# Antibody contacts on the OCT domain of Obg

An aspartate on a strand, ringed by polar side chains of the starting antibody, marks this site on the OCT domain of the GTPase Obg from Clostridium kluyveri. Nearby lie a hydrophobic patch between helix and strand, and a charged loop.

Target sequence: KFIPEEKRFTYEIEKQGNVYVVKGSFVDRLLASINVNDANELRYFHKVLQNKGVMKQLIDMGIKDGDVVRLNDFEFDYIL

Starting antibody Fv: VH: EVTLKESGPALVKPTQTLTLTCTFSGFILFNPESGVGWIRQPPGKALEWLANINIFDKKNYNPSLKNRLTISKDTSKNQVVLTMTNMDPVDTATYYCARVSRNYIAVWGQGTMVTVSS VL: DIQMTQSPSSLSASVGDRVTITCLASEDISKYLAWYQQKPGKAPKLLIYAADRLYSGVPSRFSGSGSGTDYTLTISSLQPEDFATYYCQQKYGSTLTFGGGTKVEIK

Computed backbone of the complex, before any changes:
Amino acid sequence: KFIPEEKRFTYEIEKQGNVYVVKGSFVDRLLASINVNDANELRYFHKVLQNKGVMKQLIDMGIKDGDVVRLNDFEFDYIL
Amino acid sequence: EVTLKESGPALVKPTQTLTLTCTFSGFILFNPESGVGWIRQPPGKALEWLANINIFDKKNYNPSLKNRLTISKDTSKNQVVLTMTNMDPVDTATYYCARVSRNYIAVWGQGTMVTVSS
Amino acid sequence: DIQMTQSPSSLSASVGDRVTITCLASEDISKYLAWYQQKPGKAPKLLIYAADRLYSGVPSRFSGSGSGTDYTLTISSLQPEDFATYYCQQKYGSTLTFGGGTKVEIK
């Protein structure tokens, strides 16, 4: 089954108070492809989020220093 | 779901070394100013920060206790370990593991009571 | 090292009262200040971060204010579940210090 390219890289961000929830097949695949306990793979992870515009969209939605980003079952602090 | 749980001995004799392990899940330690840390609270007294560590192995220690503390991590096991040497009865306290963010402490473990007595 | 002076150390109040707790930092901490609530036998819970931002799930009767060295936690209408000890905490730079705590008791 062929999946169009735009559906493979889609994500949605929902604000729930100070928590920004990022959902989508892109997030699922990225988290499955990396070891979140490895610093080099986390640098890669961060770079992918930037390149796919996740960080920019969070900023556009009003995320501030100390707010939380949640991707599936994992969270991280947003830091300027 | 973010969780942190402390484990270690409930009783330690004076002069012994305390080793506490924090097992955590549900968060990613990739920001250099975020990490896992330890805070203690003697019975009926204020909170006192001990140490924290981030994914890049940057360690910060309470300056008044620095010569007694060592913090390390084993990210393959989702664990952070605190070692505190030369324990004394004044070190009797509840010891908390916590997610330490740049500006605050977001999630605390339930705490583990450590009593130092002969 | 940044010292946090919290006042009062204790206070008595009735349900419905407005309660104000202050923290003074020994130097400018640029709003890197948090407030915690702690009930006996329990771990602290975060209420306010960045001096004035309400943490998710915290009732709107809690608010924070201040800048520089002077910071305030306000409970606009005290509820029965608010009787607890409150701590301020700074994290400016690499060290972290707590205030001495304020115990809020039922009158």
């Amino acid at each position: 089954k062929f999946i169009p390219e735009e559906k493979r890289f889609t994500y949605e961000i929902e604000k729930q108070g100070n928590v920004y929830v990022v959902k989508g097949s892109f997030v699922d695949r990225l988290l499955a492809s990396i070891n979140v306990n490895d610093a080099n793979e986390l640098r890669y992870f961060h770079k992918v989020l930037q390149n796919k515009g996740v960080m920019k969209q969070l900023i556009d939605m009003g995320i501030k220093d100390g707010d939380v980003v949640r991707l599936n079952d994992f969270e991280f602090d947003y830091i300027l | 779901e973010v969780t942190l749980k402390e484990s270690g001995p409930a009783l330690v004799k004076p002069t012994q070394t305390l080793t506490l392990t924090c097992t955590f899940s549900g968060f990613i330690l990739f920001n250099p100013e975020s990490g896992v840390g330890w805070i203690r609270q003697p019975p009926g007294k204020a909170l006192e920060w001990l140490a924290n560590i981030n994914i890049f192995d940057k360690k910060n220690y309470n300056p008044s206790l620095k010569n007694r503390l060592t913090i390390s991590k084993d990210t393959s096991k989702n664990q952070v370990v605190l070692t505190m040497t030369n324990m004394d009865p004044v070190d009797t306290a509840t010891y908390y593991c916590a997610r330490v963010s740049r500006n605050y402490i977001a999630v605390w473990g339930q705490g583990t009571m450590v009593t130092v007595s002969s | 090292d940044i010292q946090m002076t919290q006042s009062p150390s204790s206070l008595s109040a009735s349900v419905g009262d407005r309660v104000t707790i202050t923290c003074l930092a020994s130097e400018d901490i640029s709003k890197y200040l948090a407030w915690y609530q702690q009930k006996p036998g329990k771990a602290p819970k975060l209420l306010i971060y960045a001096a004035d931002r309400l943490y998710s799930g915290v009732p709107s009767r809690f608010s924070g204010s201040g800048s520089g060295t002077d910071y305030t936690l306000t409970i606009s209408s005290l509820q029965p579940e608010d009787f607890a000890t409150y701590y301020c905490q700074q994290k400016y730079g690499s060290t972290l210090t707590f205030g001495g705590g304020t115990k809020v008791e039922i009158k």

All structures and binding effects here are computed, and only experiments could confirm them. Numbering runs sequentially along each chain, without an antibody scheme. Each round edits the working design, the best so far.

## The rim: target Glu75, Asp67 and Ala39

Round 1 makes heavy-chain Gly26Asn in CDR-H1, where the glycine forms a backbone-to-backbone hydrogen bond with target Glu75. The design ranks about the same, and glycine stays. The asparagine cannot be placed reliably, though a backbone bond may need no particular side chain.

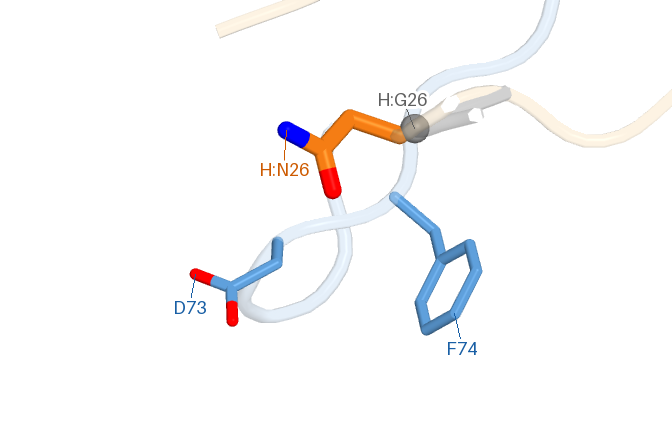
Heavy-chain Gly26Asn near target Asp73 and Phe74, with the old residue gray, the new one orange and target residues blue. In every panel, a dashed line is a polar contact in that particular model; the discussion ignores those that don't recur across predictions.

Light-chain Arg53 in CDR-L2 lies against target Lys64 and forms a salt bridge with target Asp67. Round 2 tries Arg53Asp, which is predicted to bind more weakly and is dropped. Its geometry is uncertain, but reversing the charge probably turns attraction to Asp67 into repulsion.

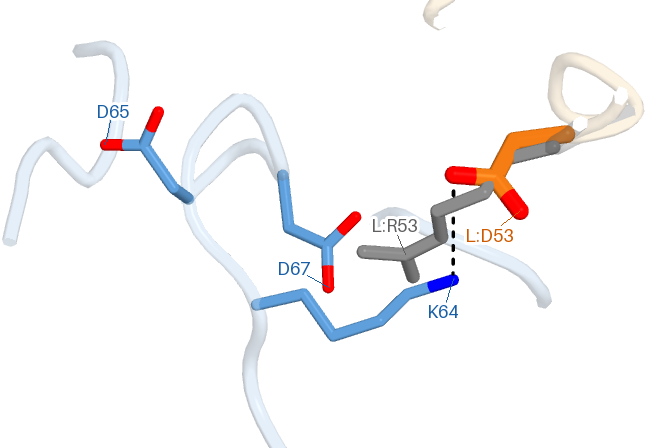
Light-chain Arg53Asp with target Lys64, Asp65 and Asp67.

Round 3 pairs light-chain Arg53Glu, at that same salt bridge, with heavy-chain Ile55Ser, replacing a CDR-H2 residue that touches target Ala39. The pair ranks lower and is discarded. No dependable pose emerges; another acid facing target Asp67 and a lost nonpolar contact could each contribute.

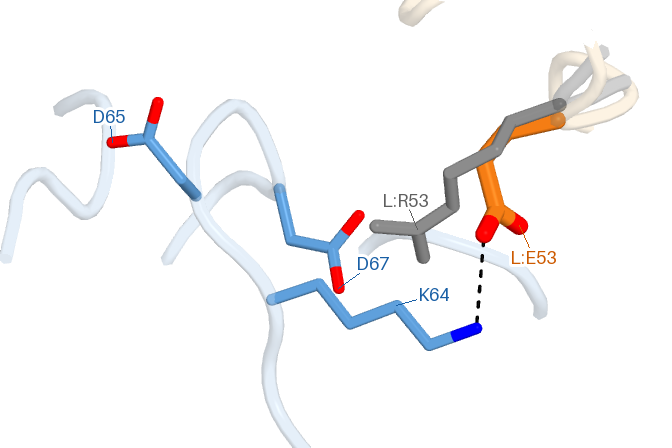
Light-chain Arg53Glu with target Lys64, Asp65 and Asp67.

In round 4, heavy-chain Ile55Met alone changes the residue against target Ala39. Predicted affinity is lower, so isoleucine remains. The new contacts are unresolved, but flexible methionine may fit this helix less well than a compact, branched side chain.

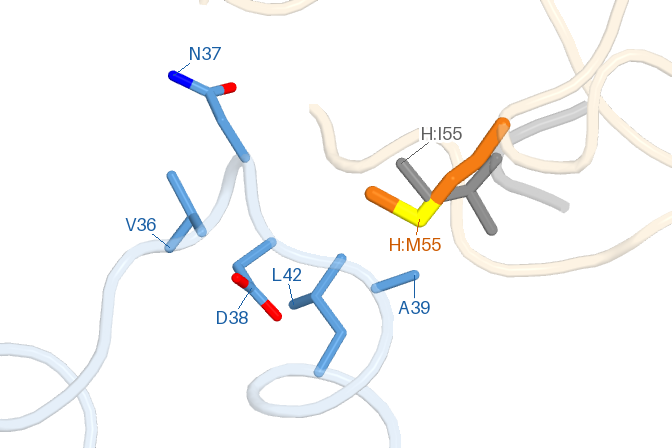
Heavy-chain Ile55Met beside target Asn37, Ala39 and Leu42.

## The central strand and the neighboring helix

Round 5 combines heavy-chain Arg99Ala and Tyr104Ile in CDR-H3. The arginine pairs with target Asp77, while the tyrosine rests on target Gly66 and hydrogen-bonds to its backbone. The result is inferior by the score and is set aside. With no trustworthy pose, the lost salt bridge is a plausible cause that cannot be separated from the lost ring.

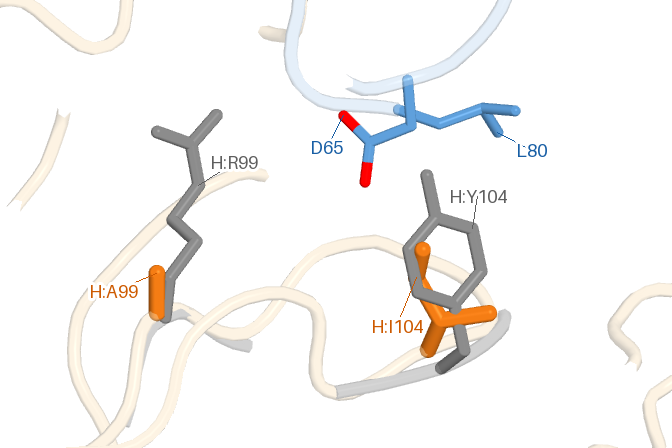
Heavy-chain Arg99Ala and Tyr104Ile near target Asp65 and Leu80, with the old binder overlaid on the new pose.

Round 6 makes heavy-chain Phe30Leu and Asn31Tyr in CDR-H1. The phenylalanine sits among target Leu42, Phe45, His46 and Phe76; the asparagine bonds to the backbone of target Asp77 and touches target Ile79. The design ranks far higher, and both edits are carried forward.

Leucine keeps the same partners, while tyrosine spreads across target His46, Phe76, Asp77, Tyr78 and Ile79. Heavy-chain Phe27 and Arg102 gain contacts with target Glu75 and Leu80 respectively, although heavy-chain Ser34 releases target Asp77 and the light chain releases target Asn18. Broader burial by the tyrosine, perhaps accommodated by the smaller leucine, may explain the gain, but neither edit is tested alone.

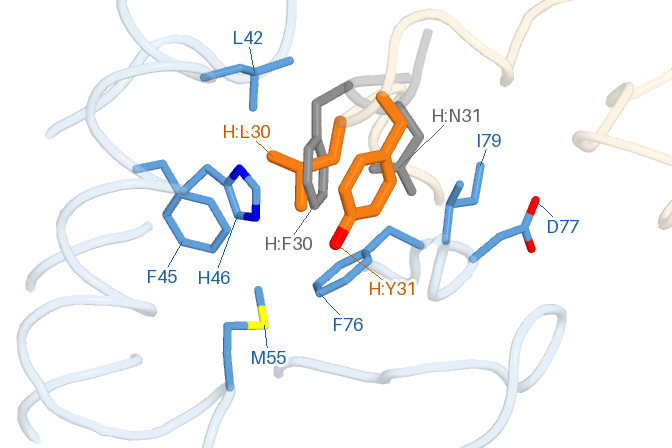
Heavy-chain Phe30Leu and Asn31Tyr with target Leu42, Phe45, His46, Phe76, Asp77 and Ile79.

Heavy-chain Phe56 in CDR-H2 leans on target Ala39 and Arg43. With Phe56Glu in round 7, the modelled interface improves slightly, and the edit joins the working design. Glutamate forms a salt bridge with Arg43, suggesting that charge pairing suits this spot a little better than aromatic packing.

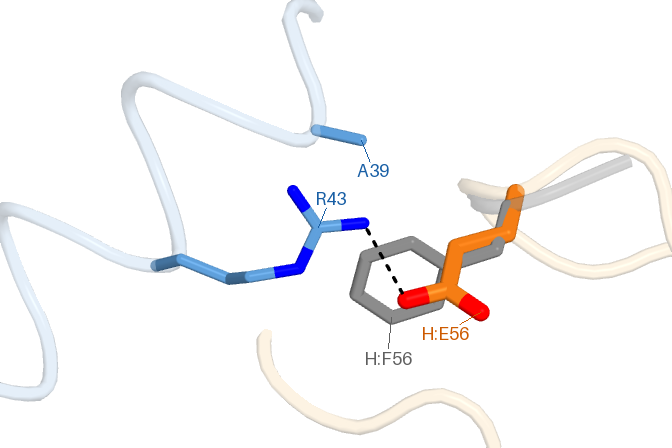
Heavy-chain Phe56Glu with target Ala39 and Arg43.

## CDR-H3 around target Asp77

Round 8 tries heavy-chain Ser101Ala, removing a hydroxyl that hydrogen-bonds to target Asp77. Binding is predicted to be weaker, and serine stays. Alanine still touches the aspartate, but heavy-chain Arg102 loses its bond to the backbone of target Leu80. New hydrogen bonds elsewhere apparently fail to compensate for a nonpolar group beside the carboxylate.

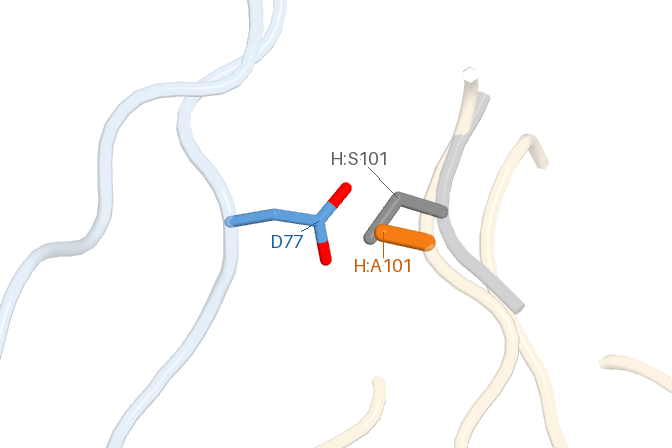
Heavy-chain Ser101Ala beside target Asp77.

Round 9 repeats heavy-chain Ser101Ala and adds heavy-chain Ala106Arg, at a position with no stable target contact. The combination ranks lower and is not kept. Arginine reaches target Val68 and forms salt bridges with target Glu75 and Asp77. The missing serine bond may outweigh these, along with heavy-chain Ile28 withdrawing from target Val36, Phe45 and Phe76.

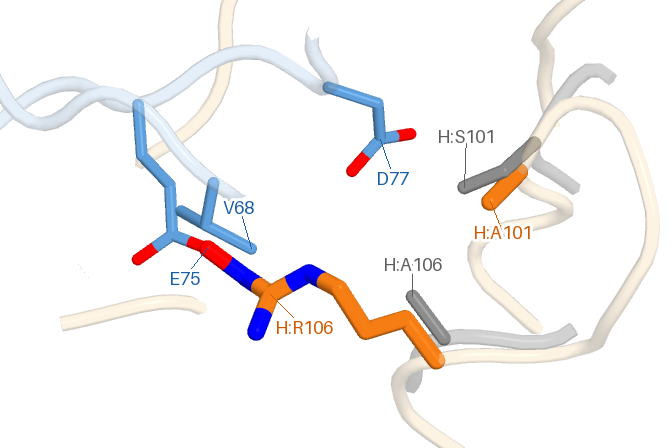
Heavy-chain Ser101Ala and Ala106Arg with target Val68, Glu75 and Asp77.

Round 10 couples heavy-chain Ser101Ala with Arg102Lys, whose original arginine pairs with target Asp65, touches target Ile79 and bonds to the backbone of target Leu80. Predicted affinity is lower, and both edits are dropped. Lysine keeps the salt bridge and packing, and a backbone bond to target Asp77 replaces the Leu80 bond. Since Ser101Ala is unfavorable alone, lysine's own effect is unclear.

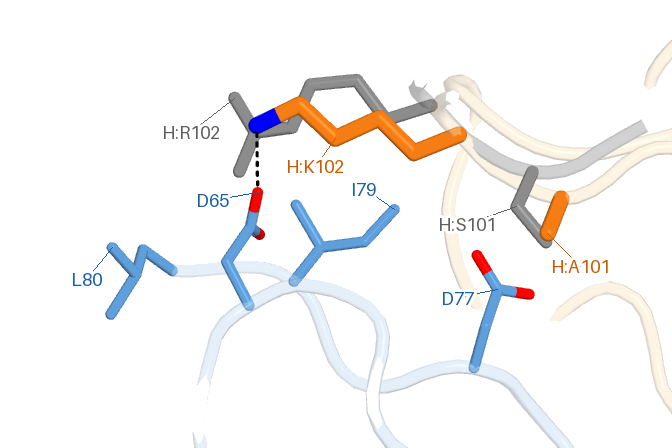
Heavy-chain Ser101Ala and Arg102Lys with target Asp65, Asp77, Ile79 and Leu80.

## The hydrophobic patch and its acidic border

Heavy-chain Leu30 now nestles against target Phe45, His46 and Phe76. Under Leu30Tyr in round 11, the modelled interface deteriorates, so leucine is retained. Tyrosine hydrogen-bonds to His46, but heavy-chain Tyr31 loses its packing there and heavy-chain Ile28 leaves target Leu42 and Phe45. The larger ring seems to crowd its neighbors.

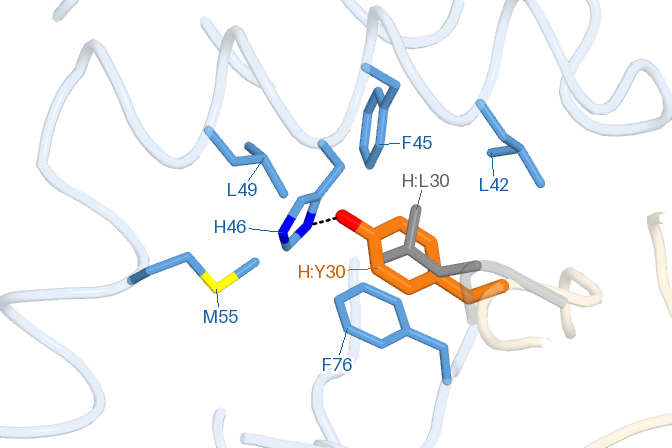
Heavy-chain Leu30Tyr among target Leu42, Phe45, His46 and Phe76.

Round 12 tests heavy-chain Ala106Arg alone, replacing an alanine with no lasting partner. The ranking is essentially unchanged, as is the working design. Arginine meets target Val68 and pairs with target Asp77, but light-chain Tyr49 and heavy-chain Ile28 and Arg102 give up contacts, which may cancel the benefit.

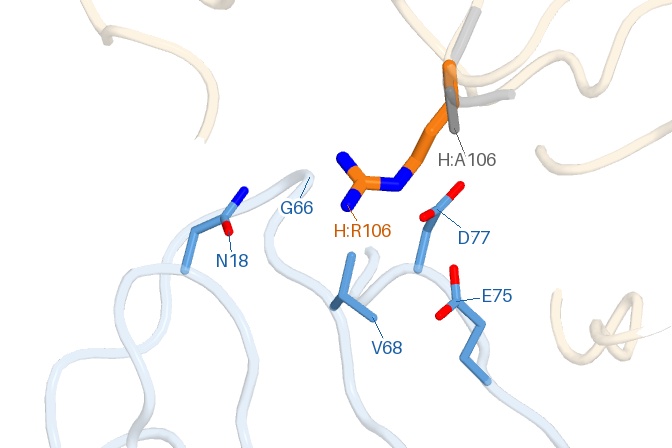
Heavy-chain Ala106Arg with target Gly66, Val68, Glu75 and Asp77.

Round 13 brings heavy-chain Phe27Tyr, at a ring lying on target Glu75, and heavy-chain Ile55Leu, at a residue touching target Asn37, Ala39 and Leu42. This variant is inferior by the score and is discarded. Tyrosine shifts to bond with target Asp77, leucine finds no consistent contact, and heavy-chain Glu56 loses its salt bridge. A loosened CDR-H2 is one plausible cause, though either edit could be responsible.

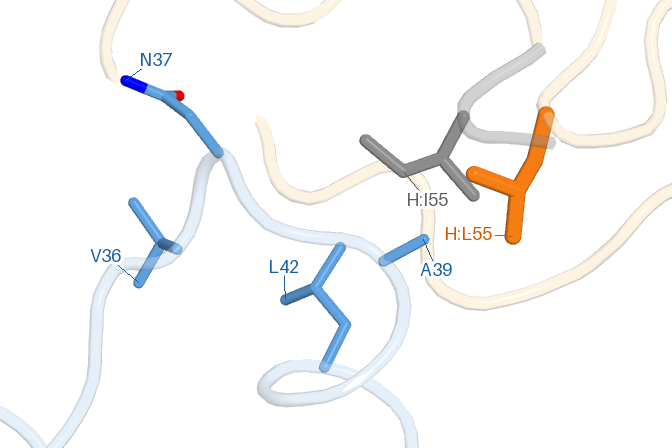
Heavy-chain Ile55Leu near target Val36, Asn37, Ala39 and Leu42.

Round 14 makes heavy-chain Leu30Phe, within the hydrophobic patch, and heavy-chain Glu33Phe, where glutamate touches target Ile79. The design is predicted to bind far more weakly and is rejected. Neither ring can be located with confidence. Phenylalanine fits position 30 in the starting design, so the trouble may be added bulk around heavy-chain Tyr31, or the loss of the glutamate.

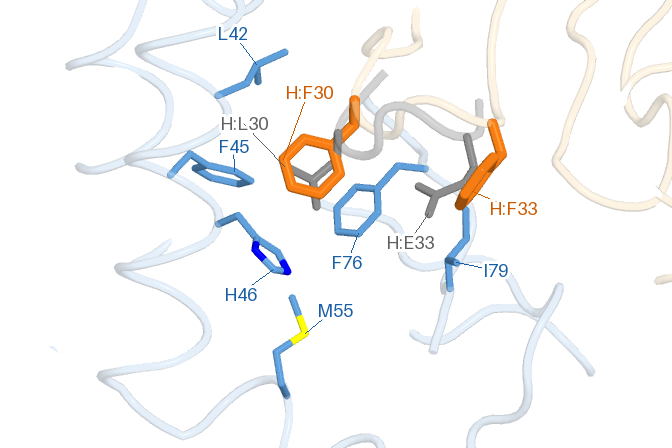
Heavy-chain Leu30Phe and Glu33Phe with target Phe45, His46, Phe76 and Ile79.

## Across target Asn18, Gly66 and the acidic strand

Round 15 joins heavy-chain Tyr104Phe with light-chain Tyr55Glu. The first tyrosine bonds to the backbone of target Gly66, and the second only grazes target Asn18. Predicted affinity is higher, and both edits enter the working design. Phenylalanine lies against Gly66, while the glutamate and light-chain Tyr49 hydrogen-bond to Asn18. Heavy-chain Tyr31 also bonds to target His46. Glycine's exposed backbone may suit a plain ring, and asparagine's amide a carboxylate, but their shares are unknown.

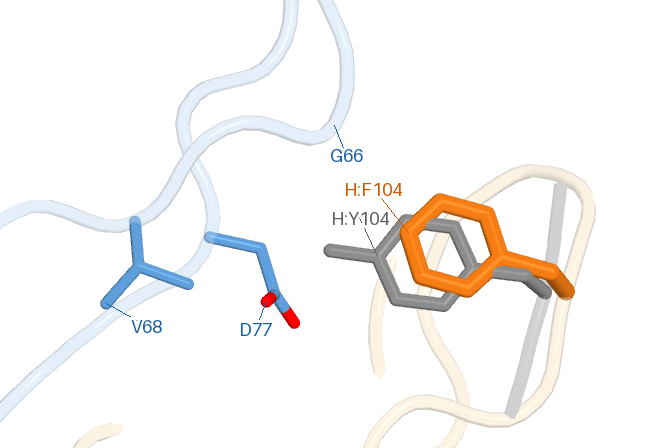
Heavy-chain Tyr104Phe with target Gly66, Val68 and Asp77.

Round 16 tries heavy-chain Ser101Ala, where serine now simply touches target Asp77, with light-chain Leu96Ile, a CDR-L3 position lacking any regular target contact. The design ranks slightly lower and is not adopted. Alanine keeps the Asp77 contact, isoleucine gains none, and some light-chain contacts with target Asn18 disappear. The penalty may be milder because this serine has no modelled hydrogen bond to lose.

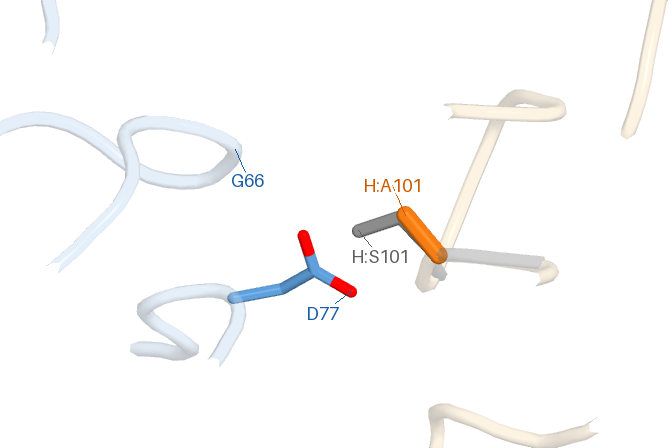
Heavy-chain Ser101Ala near target Gly66 and Asp77.

In round 17, heavy-chain Phe27Asn removes the ring that rests on target Glu75. The modelled interface deteriorates sharply, and phenylalanine stays. No reliable contacts are available to explain this; the ring may both cover the target strand and help shape CDR-H1.

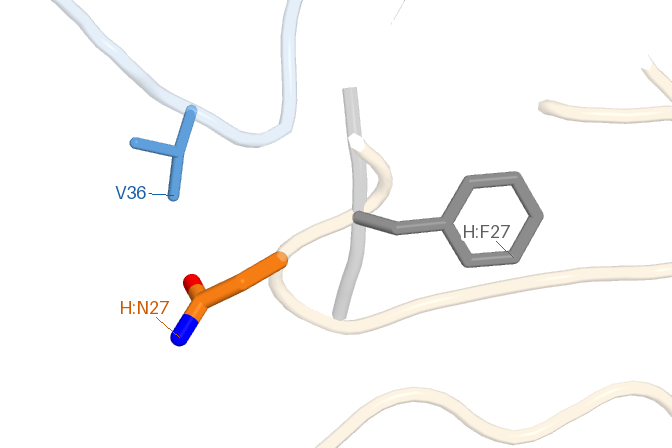
Heavy-chain Phe27Asn near target Val36, with the old binder overlaid on the new pose.

Round 18 applies heavy-chain Ala106Arg where alanine now just brushes target Asp77. The design is predicted to bind more tightly, and the edit is kept. Arginine again touches target Val68 and pairs with Asp77, and this time also hydrogen-bonds to the backbone of target Gly66. Only the round 15 edits distinguish this from round 12, so they probably provide a setting in which the arginine fits without costing other contacts.

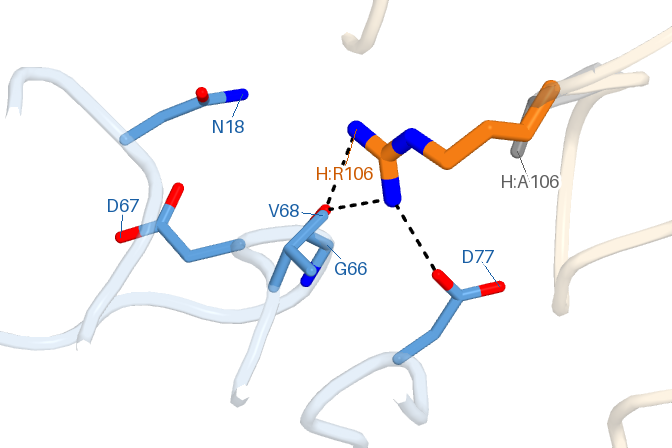
Heavy-chain Ala106Arg with target Gly66, Asp67, Val68 and Asp77.

## The whole interface

The round 18 design is the best overall and ranks far higher than the start, with a confidently predicted interface. It carries heavy-chain Phe30Leu, Asn31Tyr, Phe56Glu, Tyr104Phe and Ala106Arg, plus light-chain Tyr55Glu.

Final design: VH: EVTLKESGPALVKPTQTLTLTCTFSGFILLYPESGVGWIRQPPGKALEWLANINIEDKKNYNPSLKNRLTISKDTSKNQVVLTMTNMDPVDTATYYCARVSRNFIRVWGQGTMVTVSS VL: DIQMTQSPSSLSASVGDRVTITCLASEDISKYLAWYQQKPGKAPKLLIYAADRLESGVPSRFSGSGSGTDYTLTISSLQPEDFATYYCQQKYGSTLTFGGGTKVEIK

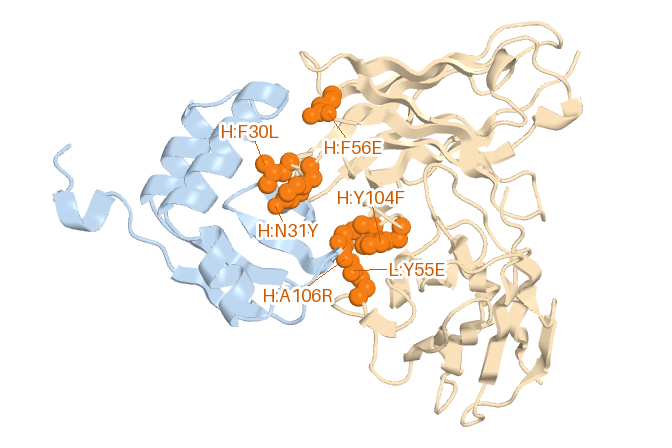
The final complex, with the target pale blue, the binder pale orange and side chains that differ from the start as orange spheres.

The predictions favor closely fitted nonpolar residues over target Leu42, Phe45 and Phe76: aliphatic heavy-chain Ile28 and Leu30, flanked by aromatic Phe27 and Tyr31, with heavy-chain Ile55 against the helix. Around the target acids Asp65, Glu75 and Asp77, they favor arginines at heavy-chain 99, 102 and 106 and a small hydroxyl at 101. Arg106 helps only in the design that also has heavy-chain Phe104 on target Gly66 and light-chain Glu55 at target Asn18. An acid at heavy-chain 56, facing target Arg43, adds a little.

The predictions disfavor acids at light-chain 53 and, on the heavy chain, alanine at 101, asparagine at 27, replacements for Ile55 and extra rings around Tyr31. They also caution against adding a hydrogen bond or salt bridge at the expense of neighboring packing.